# Mutating a minibinder against an anti-sigma factor antagonist

The target was the anti-sigma factor antagonist of a Deltaproteobacteria bacterium.

Target sequence: MATTRKKGGQTIIRPGKDLLASAVDDLRKKLLNKLEKGSKELIIDLARVKTVDPVGLGLLIAAHNSLKNAGGTLAIKNVSEDIYEIFKVMRLDQYFEVRQAI

Starting binder sequence: MARRRRRSREEELEEARREFEEFLDFVMEMLLRIRRSSGEEAREAAEALRRRVDEYMSRPLTNPPEVVVEVQERKAREYEEFRRRRR

The predicted pose of the binder on its target:
């Protein structure tokens, strides 16, 4: 069962699968649902995610653009070292907050 | 008069799908190039990737669910086949 927390207008989603084209369907549906319901501050917790591919990255970018258009924000946290390097190469941290796992 | 320039909804969706696929393919190609090279070549690929991301991020993204699902399913097959090869 997916757990959603709301506190001060923030929504946190913690995917249970890697951000791969073959595995992102559940995350995509949750994102669309929260965006349609008007969530404006969205946090995606990648603690359980070890790998990404371009489809997974594209989904995060699409979520950011949707939130920006609605006056909201996206933040990503608990990003593994390998994934964090991809974010840095693409400089995605210029568009949304990215926090590496400790 | 430019009345033939109006696009139908389906034409807009097909363009959005094509742009999304082209973006994903470019990201994959640049990430592979960065991994396979070093020095100036890797830096040039990283700069090209950054520039392409900036360009894509400046557009409003309107990816309706059916477009995203179709691209995801096609790419899942392509990427799984690619991953089964050795890196």
């Amino acid at each position: 069962m997916a757990t959603t927390r709301k506190k001060g207008g923030q929504t946190i989603i913690r995917p249970g699968k890697d951000l791969l084209a073959s595995a992102v369907d559940d995350l995509r549906k949750k994102l669309l649902n929260k965006l349609e319901k008007g969530s404006k501050e969205l946090i995606i917790d990648l603690a359980r995610v070890k790998t990404v591919d371009p489809v997974g990255l594209g989904l995060l970018i699409a979520a950011h653009n949707s939130l920006k258009n609605a006056g909201g924000t996206l933040a990503i946290k608990n990003v593994s070292e390998d994934i964090y390097e991809i974010f840095k190469v693409m400089r995605l941290d210029q568009y949304f907050e990215v926090r590496q796992a400790i | 008069m430019a009345r033939r320039r109006r696009r139908s909804r389906e034409e807009e969706l097909e363009e959005a799908r094509r742009e999304f696929e082209e973006f994903l393919d470019f990201v994959m190609e640049m990430l592979l190039r960065i991994r396979r090279s070093s020095g100036e070549e890797a830096r040039e690929a990283a700069e090209a990737l950054r520039r392409r991301v900036d360009e894509y991020m400046s557009r409003p993204l309107t990816n309706p669910p059916e477009v995203v699902v179709e691209v995801q399913e096609r790419k899942a097959r392509e990427y799984e086949e690619f991953r089964r090869r050795r890196r």

Every structure and outcome here was predicted, and none rests on a binding measurement.

## Round 1: Q72->Y

Q72->Y, in binder helix 3, was predicted to weaken binding greatly. Glutamine had packed against target V24 and V55 and hydrogen-bonded to R28, whereas tyrosine kept only V55. A rigid ring was probably a poor substitute for a slender, flexible amide. The starting design remained the incumbent, the best so far.

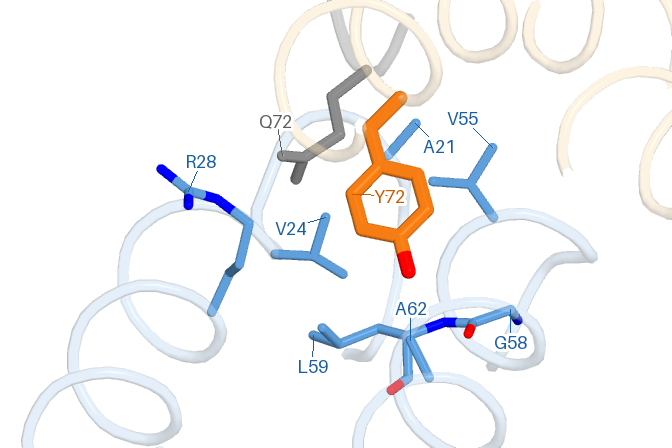
Q72->Y near target V24, R28 and V55, with the old side chain gray, the new one orange and target residues blue. Dashes in these pictures mark polar contacts in a single prediction; the text follows the consensus of the predictions, so the two can differ.

## Round 2: F20->W/F23->R

With F20->W/F23->R in helix 1, predicted affinity fell sharply. The phenylalanines had rested on target G58 and I61, respectively, but the mutant could not be placed reliably on the target. Extra bulk or a charge beside a nonpolar surface could have been responsible. Neither mutation was kept.

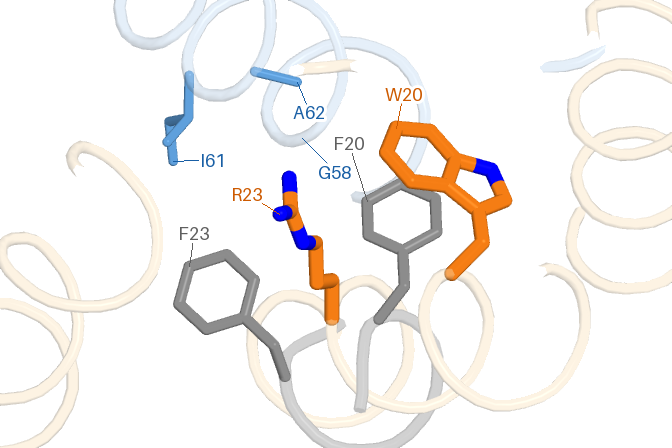
F20->W/F23->R with target G58, I61 and A62.

## Round 3: R83->L

R83->L, in helix 3, left predicted affinity essentially unchanged. Arginine had only grazed target L20, and leucine found no consistent partner, suggesting a position peripheral to the interface. The incumbent stayed.

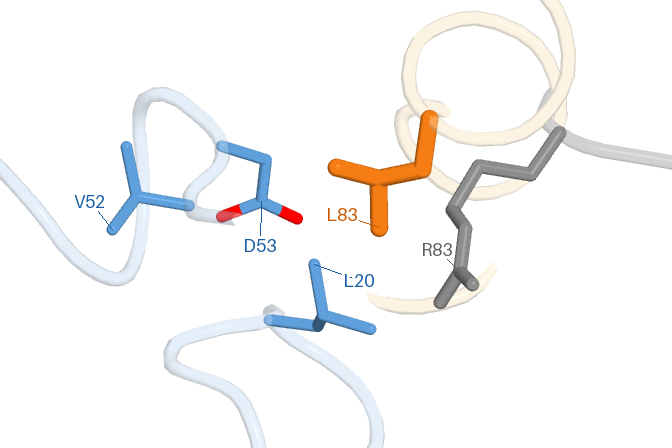
R83->L near target L20, V52 and D53, with the old binder superimposed on the new pose.

## Round 4: Q72->H

The Q72->H mutant ranked lower than the incumbent and was set aside. Histidine packed against target V24, R28, V55 and L59 but lacked glutamine's hydrogen bond to R28, and binder L24 lost target P54 and V55. As with tyrosine, a ring apparently could not reproduce the amide's polar contact.

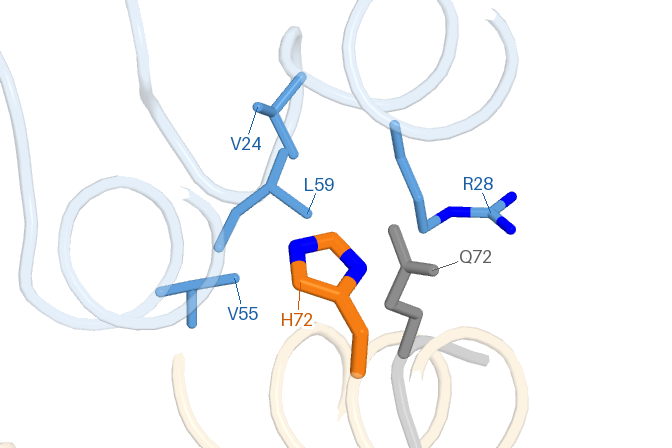
Q72->H among target V24, R28, V55 and L59, with the old binder superimposed on the new pose.

## Round 5: M57->L

M57->L, in helix 2, was predicted to diminish binding. Methionine had lain against target I61, H64 and Y95, and leucine no longer reached H64. Both are hydrophobic, so methionine's longer, unbranched chain probably mattered. It was retained.

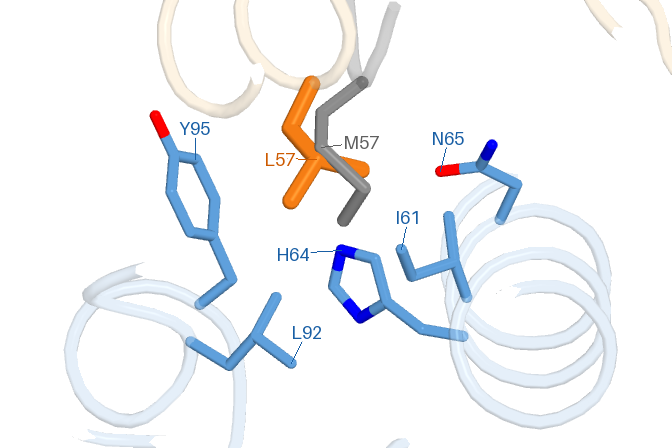
M57->L beside target I61, H64 and Y95.

## Round 6: F23->W/K75->R

Predicted affinity was much lower with F23->W/K75->R, in helices 1 and 3. Binder F23 had contacted target I61, and K75 had contacted target V55. The mutant had no dependable modelled pose, so neither larger side chain could be singled out. Both were dropped.

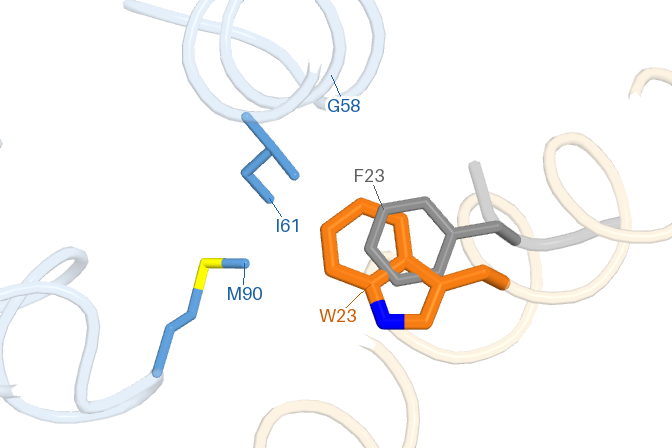
F23->W with target G58, I61 and M90.

## Round 7: V27->L/R50->Y

With V27->L/R50->Y, in helices 1 and 2, predicted affinity rose. Leucine kept valine's contact with target M90 but not with P54. Binder R50 had pressed against target R91, bringing positive charges together. Tyrosine packed on R91 without that repulsion and hydrogen-bonded to target Q94, while binder E47 gained a salt bridge to R91. Charge relief was a plausible explanation, although the mutations were not tested separately. Both entered the new incumbent.

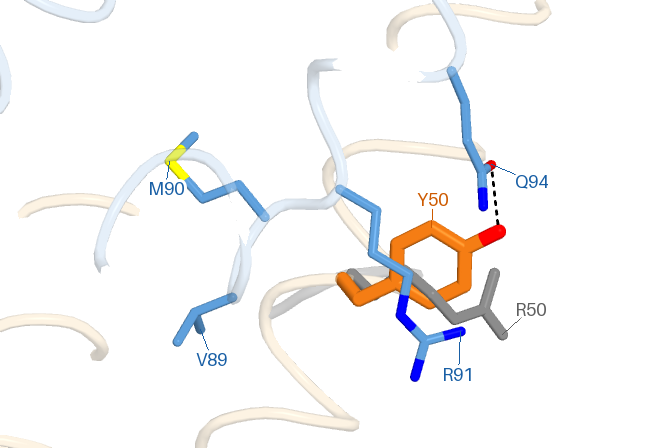
R50->Y near target M90, R91 and Q94.

## Round 8: M57->N

M57->N, in helix 2, was predicted to weaken binding severely and was discarded. Asparagine hydrogen-bonded to target N65 and made a backbone hydrogen bond with target K68, but gave up methionine's packing on I61, H64 and Y95. Together with the leucine result, this suggested that the patch needed long nonpolar coverage more than polar bonds.

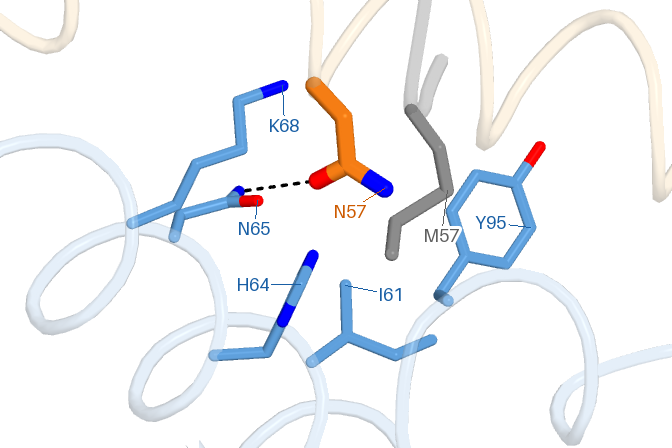
M57->N among target I61, H64, N65, K68 and Y95.

## Round 9: F20->W

On its own, F20->W in helix 1 ranked far lower than the incumbent. Tryptophan touched target G58 and A62, as phenylalanine had, but the salt bridge from binder E47 to target R91 and the hydrogen bond from binder N63 to target N65 disappeared. Such small target residues let a ring lie close to their helix, and a larger ring may have shifted the binder. Phenylalanine stayed.

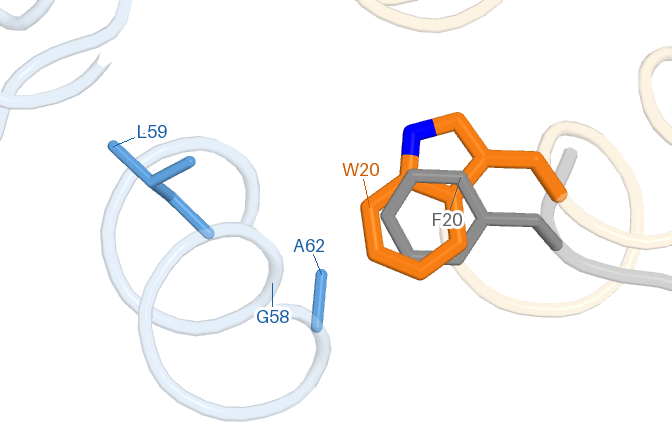
F20->W against target G58, L59 and A62.

## Round 10: V68->L

Predicted affinity fell with V68->L in helix 3. Either side chain packed on target A62, but with leucine, binder N63 lost its contacts with target A62 and N65, and binder E66 approached the similarly charged target E36. The longer side chain may have disturbed the local fit, and it was not kept.

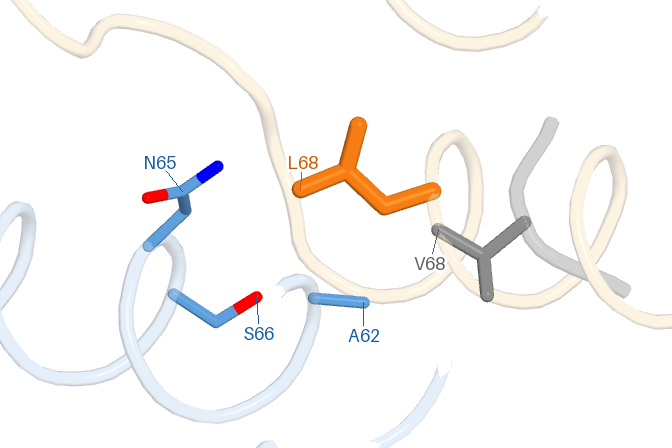
V68->L near target A62, N65 and S66.

## Round 11: F20->W/E80->H

F20->W/E80->H, in helices 1 and 3, was predicted to diminish binding greatly. Tryptophan again sat on target G58 and A62, while histidine lost glutamate's contact with target S22. Because F20->W alone had brought a large predicted loss, little could be concluded about E80->H. The incumbent was unchanged.

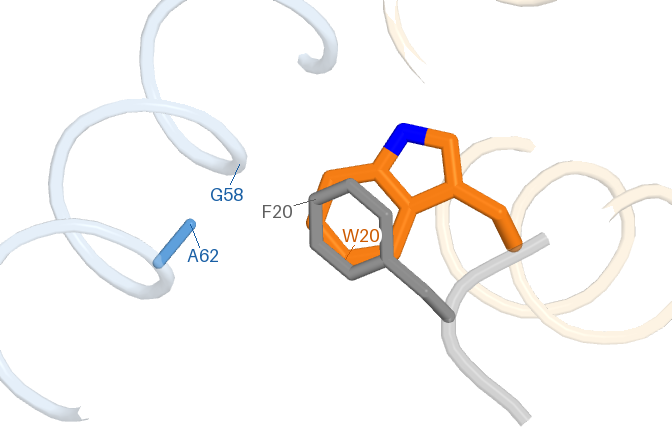
F20->W beside target G58 and A62.

## Round 12: Q72->S/Y79->I

Predicted affinity fell steeply with Q72->S/Y79->I, both in helix 3. In the incumbent, glutamine packed on target R28, V55 and L59 and hydrogen-bonded to R28 and the V55 backbone, while tyrosine covered target A21, D53, P54 and V55. Serine merely brushed V55, and isoleucine scarcely reached D53. Both seemed too small for their sites, though their shares of the loss were unknown. Neither was carried forward.

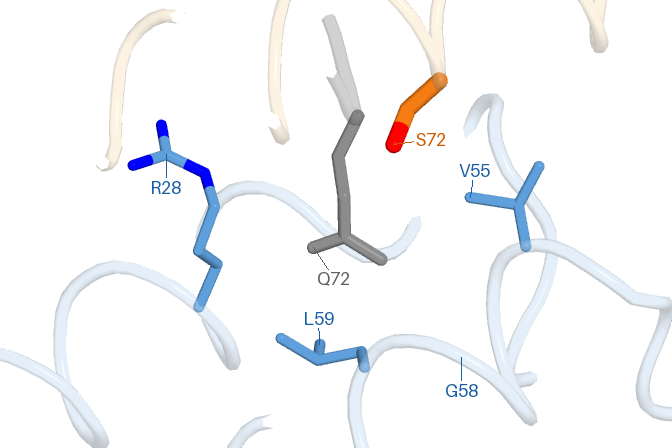
Q72->S near target R28, V55 and L59.

## Round 13: L49->N

The L49->N mutant, altered in helix 2, ranked lower. Leucine had packed against target M90, whereas asparagine only skimmed V89. A short amide was probably a poor partner for these nonpolar side chains, so leucine remained.

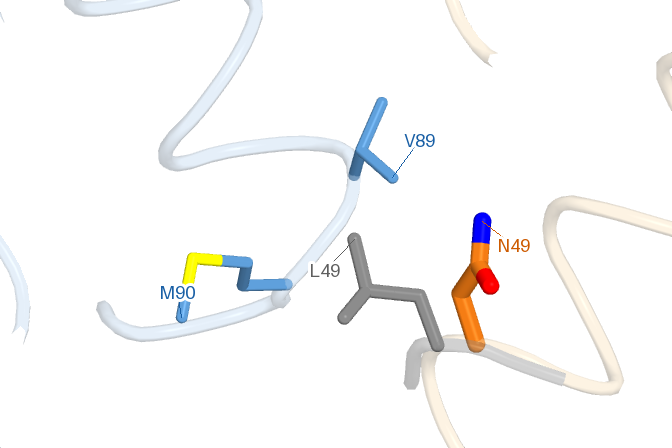
L49->N beside target V89 and M90.

## Round 14: L49->Q/Y79->W

For L49->Q/Y79->W, in helices 2 and 3, predicted affinity was far lower. Glutamine lost leucine's hold on target M90 and made no lasting contact. Tryptophan kept target A21 and D53, adding a hydrogen bond to D53, but surrendered P54 and V55. Lost nonpolar packing at either site could have contributed, and both mutations were dropped.

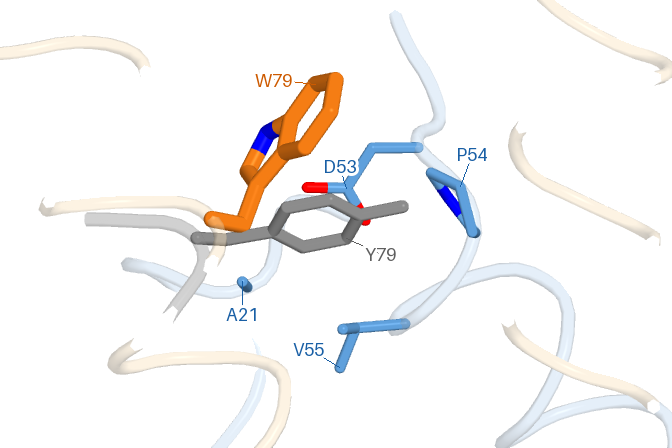
Y79->W with target A21, D53, P54 and V55.

## Round 15: A46->L

A46->L, in helix 2, was predicted to strengthen binding. Like alanine, leucine only grazed target V89, so its own contacts did not explain the result. Elsewhere, binder V69, E73 and E80 gained packing on target L32, R28 and A21, respectively, while the salt bridge from binder E47 to target R91 and the bond from binder Y50 to target Q94 vanished. Leucine may have changed how the helices sat on the target. This mutant became the incumbent.

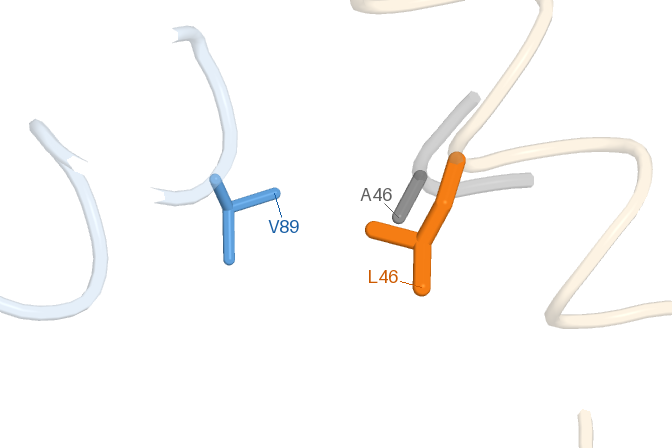
A46->L near target V89.

## Round 16: M28->Y

M28->Y, in helix 1, ranked much lower and was not kept. Both side chains packed on target P54, leaving the loss without a clear local explanation. Binder N63, V68 and V69 lost packing on target N65, A62 and L32, respectively, hinting that the stiff ring displaced the binder where flexible methionine had adapted.

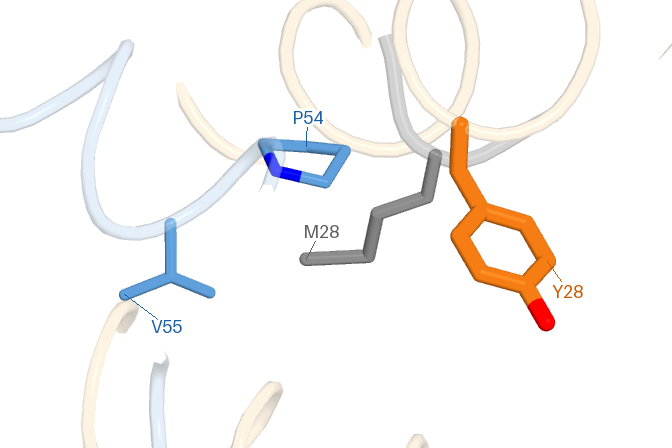
M28->Y beside target P54 and V55.

## Round 17: Y50->G

With Y50->G in helix 2, predicted affinity was lower. Tyrosine had packed on and hydrogen-bonded to target R91, while glycine made only glancing contact with V89, M90 and R91. Glycine also tends to destabilize helices. Since it too is uncharged, the result suggested that tyrosine offered more than the absence of repulsion. The incumbent stayed.

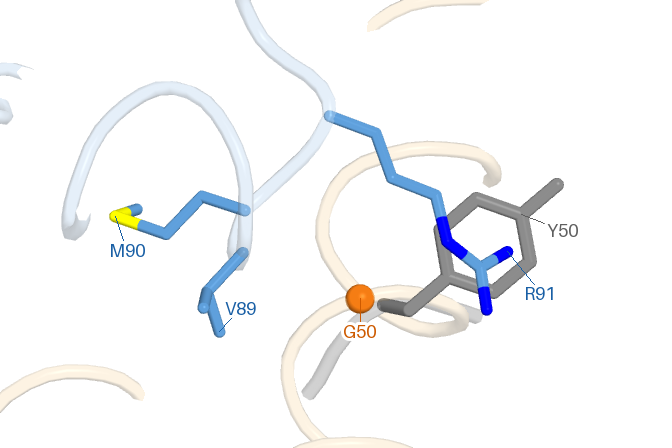
Y50->G near target V89, M90 and R91.

## The final design

The best design, from round 15, carried V27->L/A46->L/R50->Y. It ranked far higher than the starting design, and its interface was predicted with confidence.

Final binder sequence: MARRRRRSREEELEEARREFEEFLDFLMEMLLRIRRSSGEEAREALEALYRRVDEYMSRPLTNPPEVVVEVQERKAREYEEFRRRRR

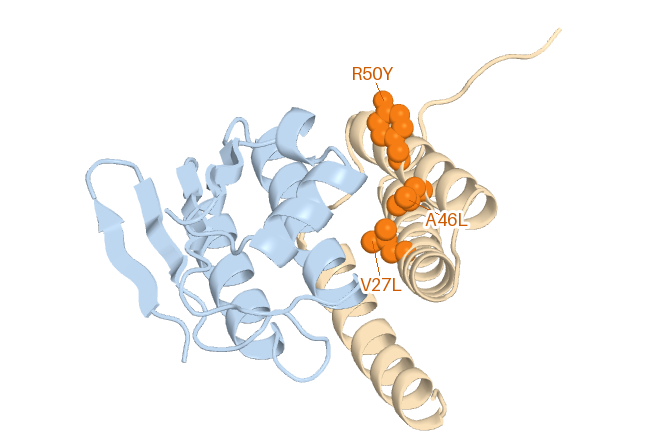
The final complex, with the target pale blue, the binder pale orange and side chains that differ from the start as orange spheres.

## What this target wants from a binder

The predictions favored closely fitted nonpolar side chains along the target helix running from P54 to N65. On the binder, these were phenylalanines at 20 and 23 against target A62 and I61, flexible methionine at 28 against P54, and compact valine at 68 against A62. A long methionine at binder position 57 spanned target I61, H64 and Y95.

Around target V89, M90 and R91, the predictions favored binder leucines at 46 and 49 and a neutral, hydrogen-bonding tyrosine at 50. Leucine at 27 accompanied that tyrosine, but its own contribution was unresolved. In helix 3, glutamine at 72 supplied both packing and hydrogen bonding between target R28 and V55. Tyrosine at 79 covered target A21 and D53 to V55, although it was only replaced in double mutants.

The predictions argued against extra bulk at binder positions 20, 28 and 68, rings at 72, shorter side chains at 57, polar amides at 49 and glycine at 50. A positive charge facing target R91 also appeared best avoided. New hydrogen bonds did not rescue designs that gave up nonpolar packing.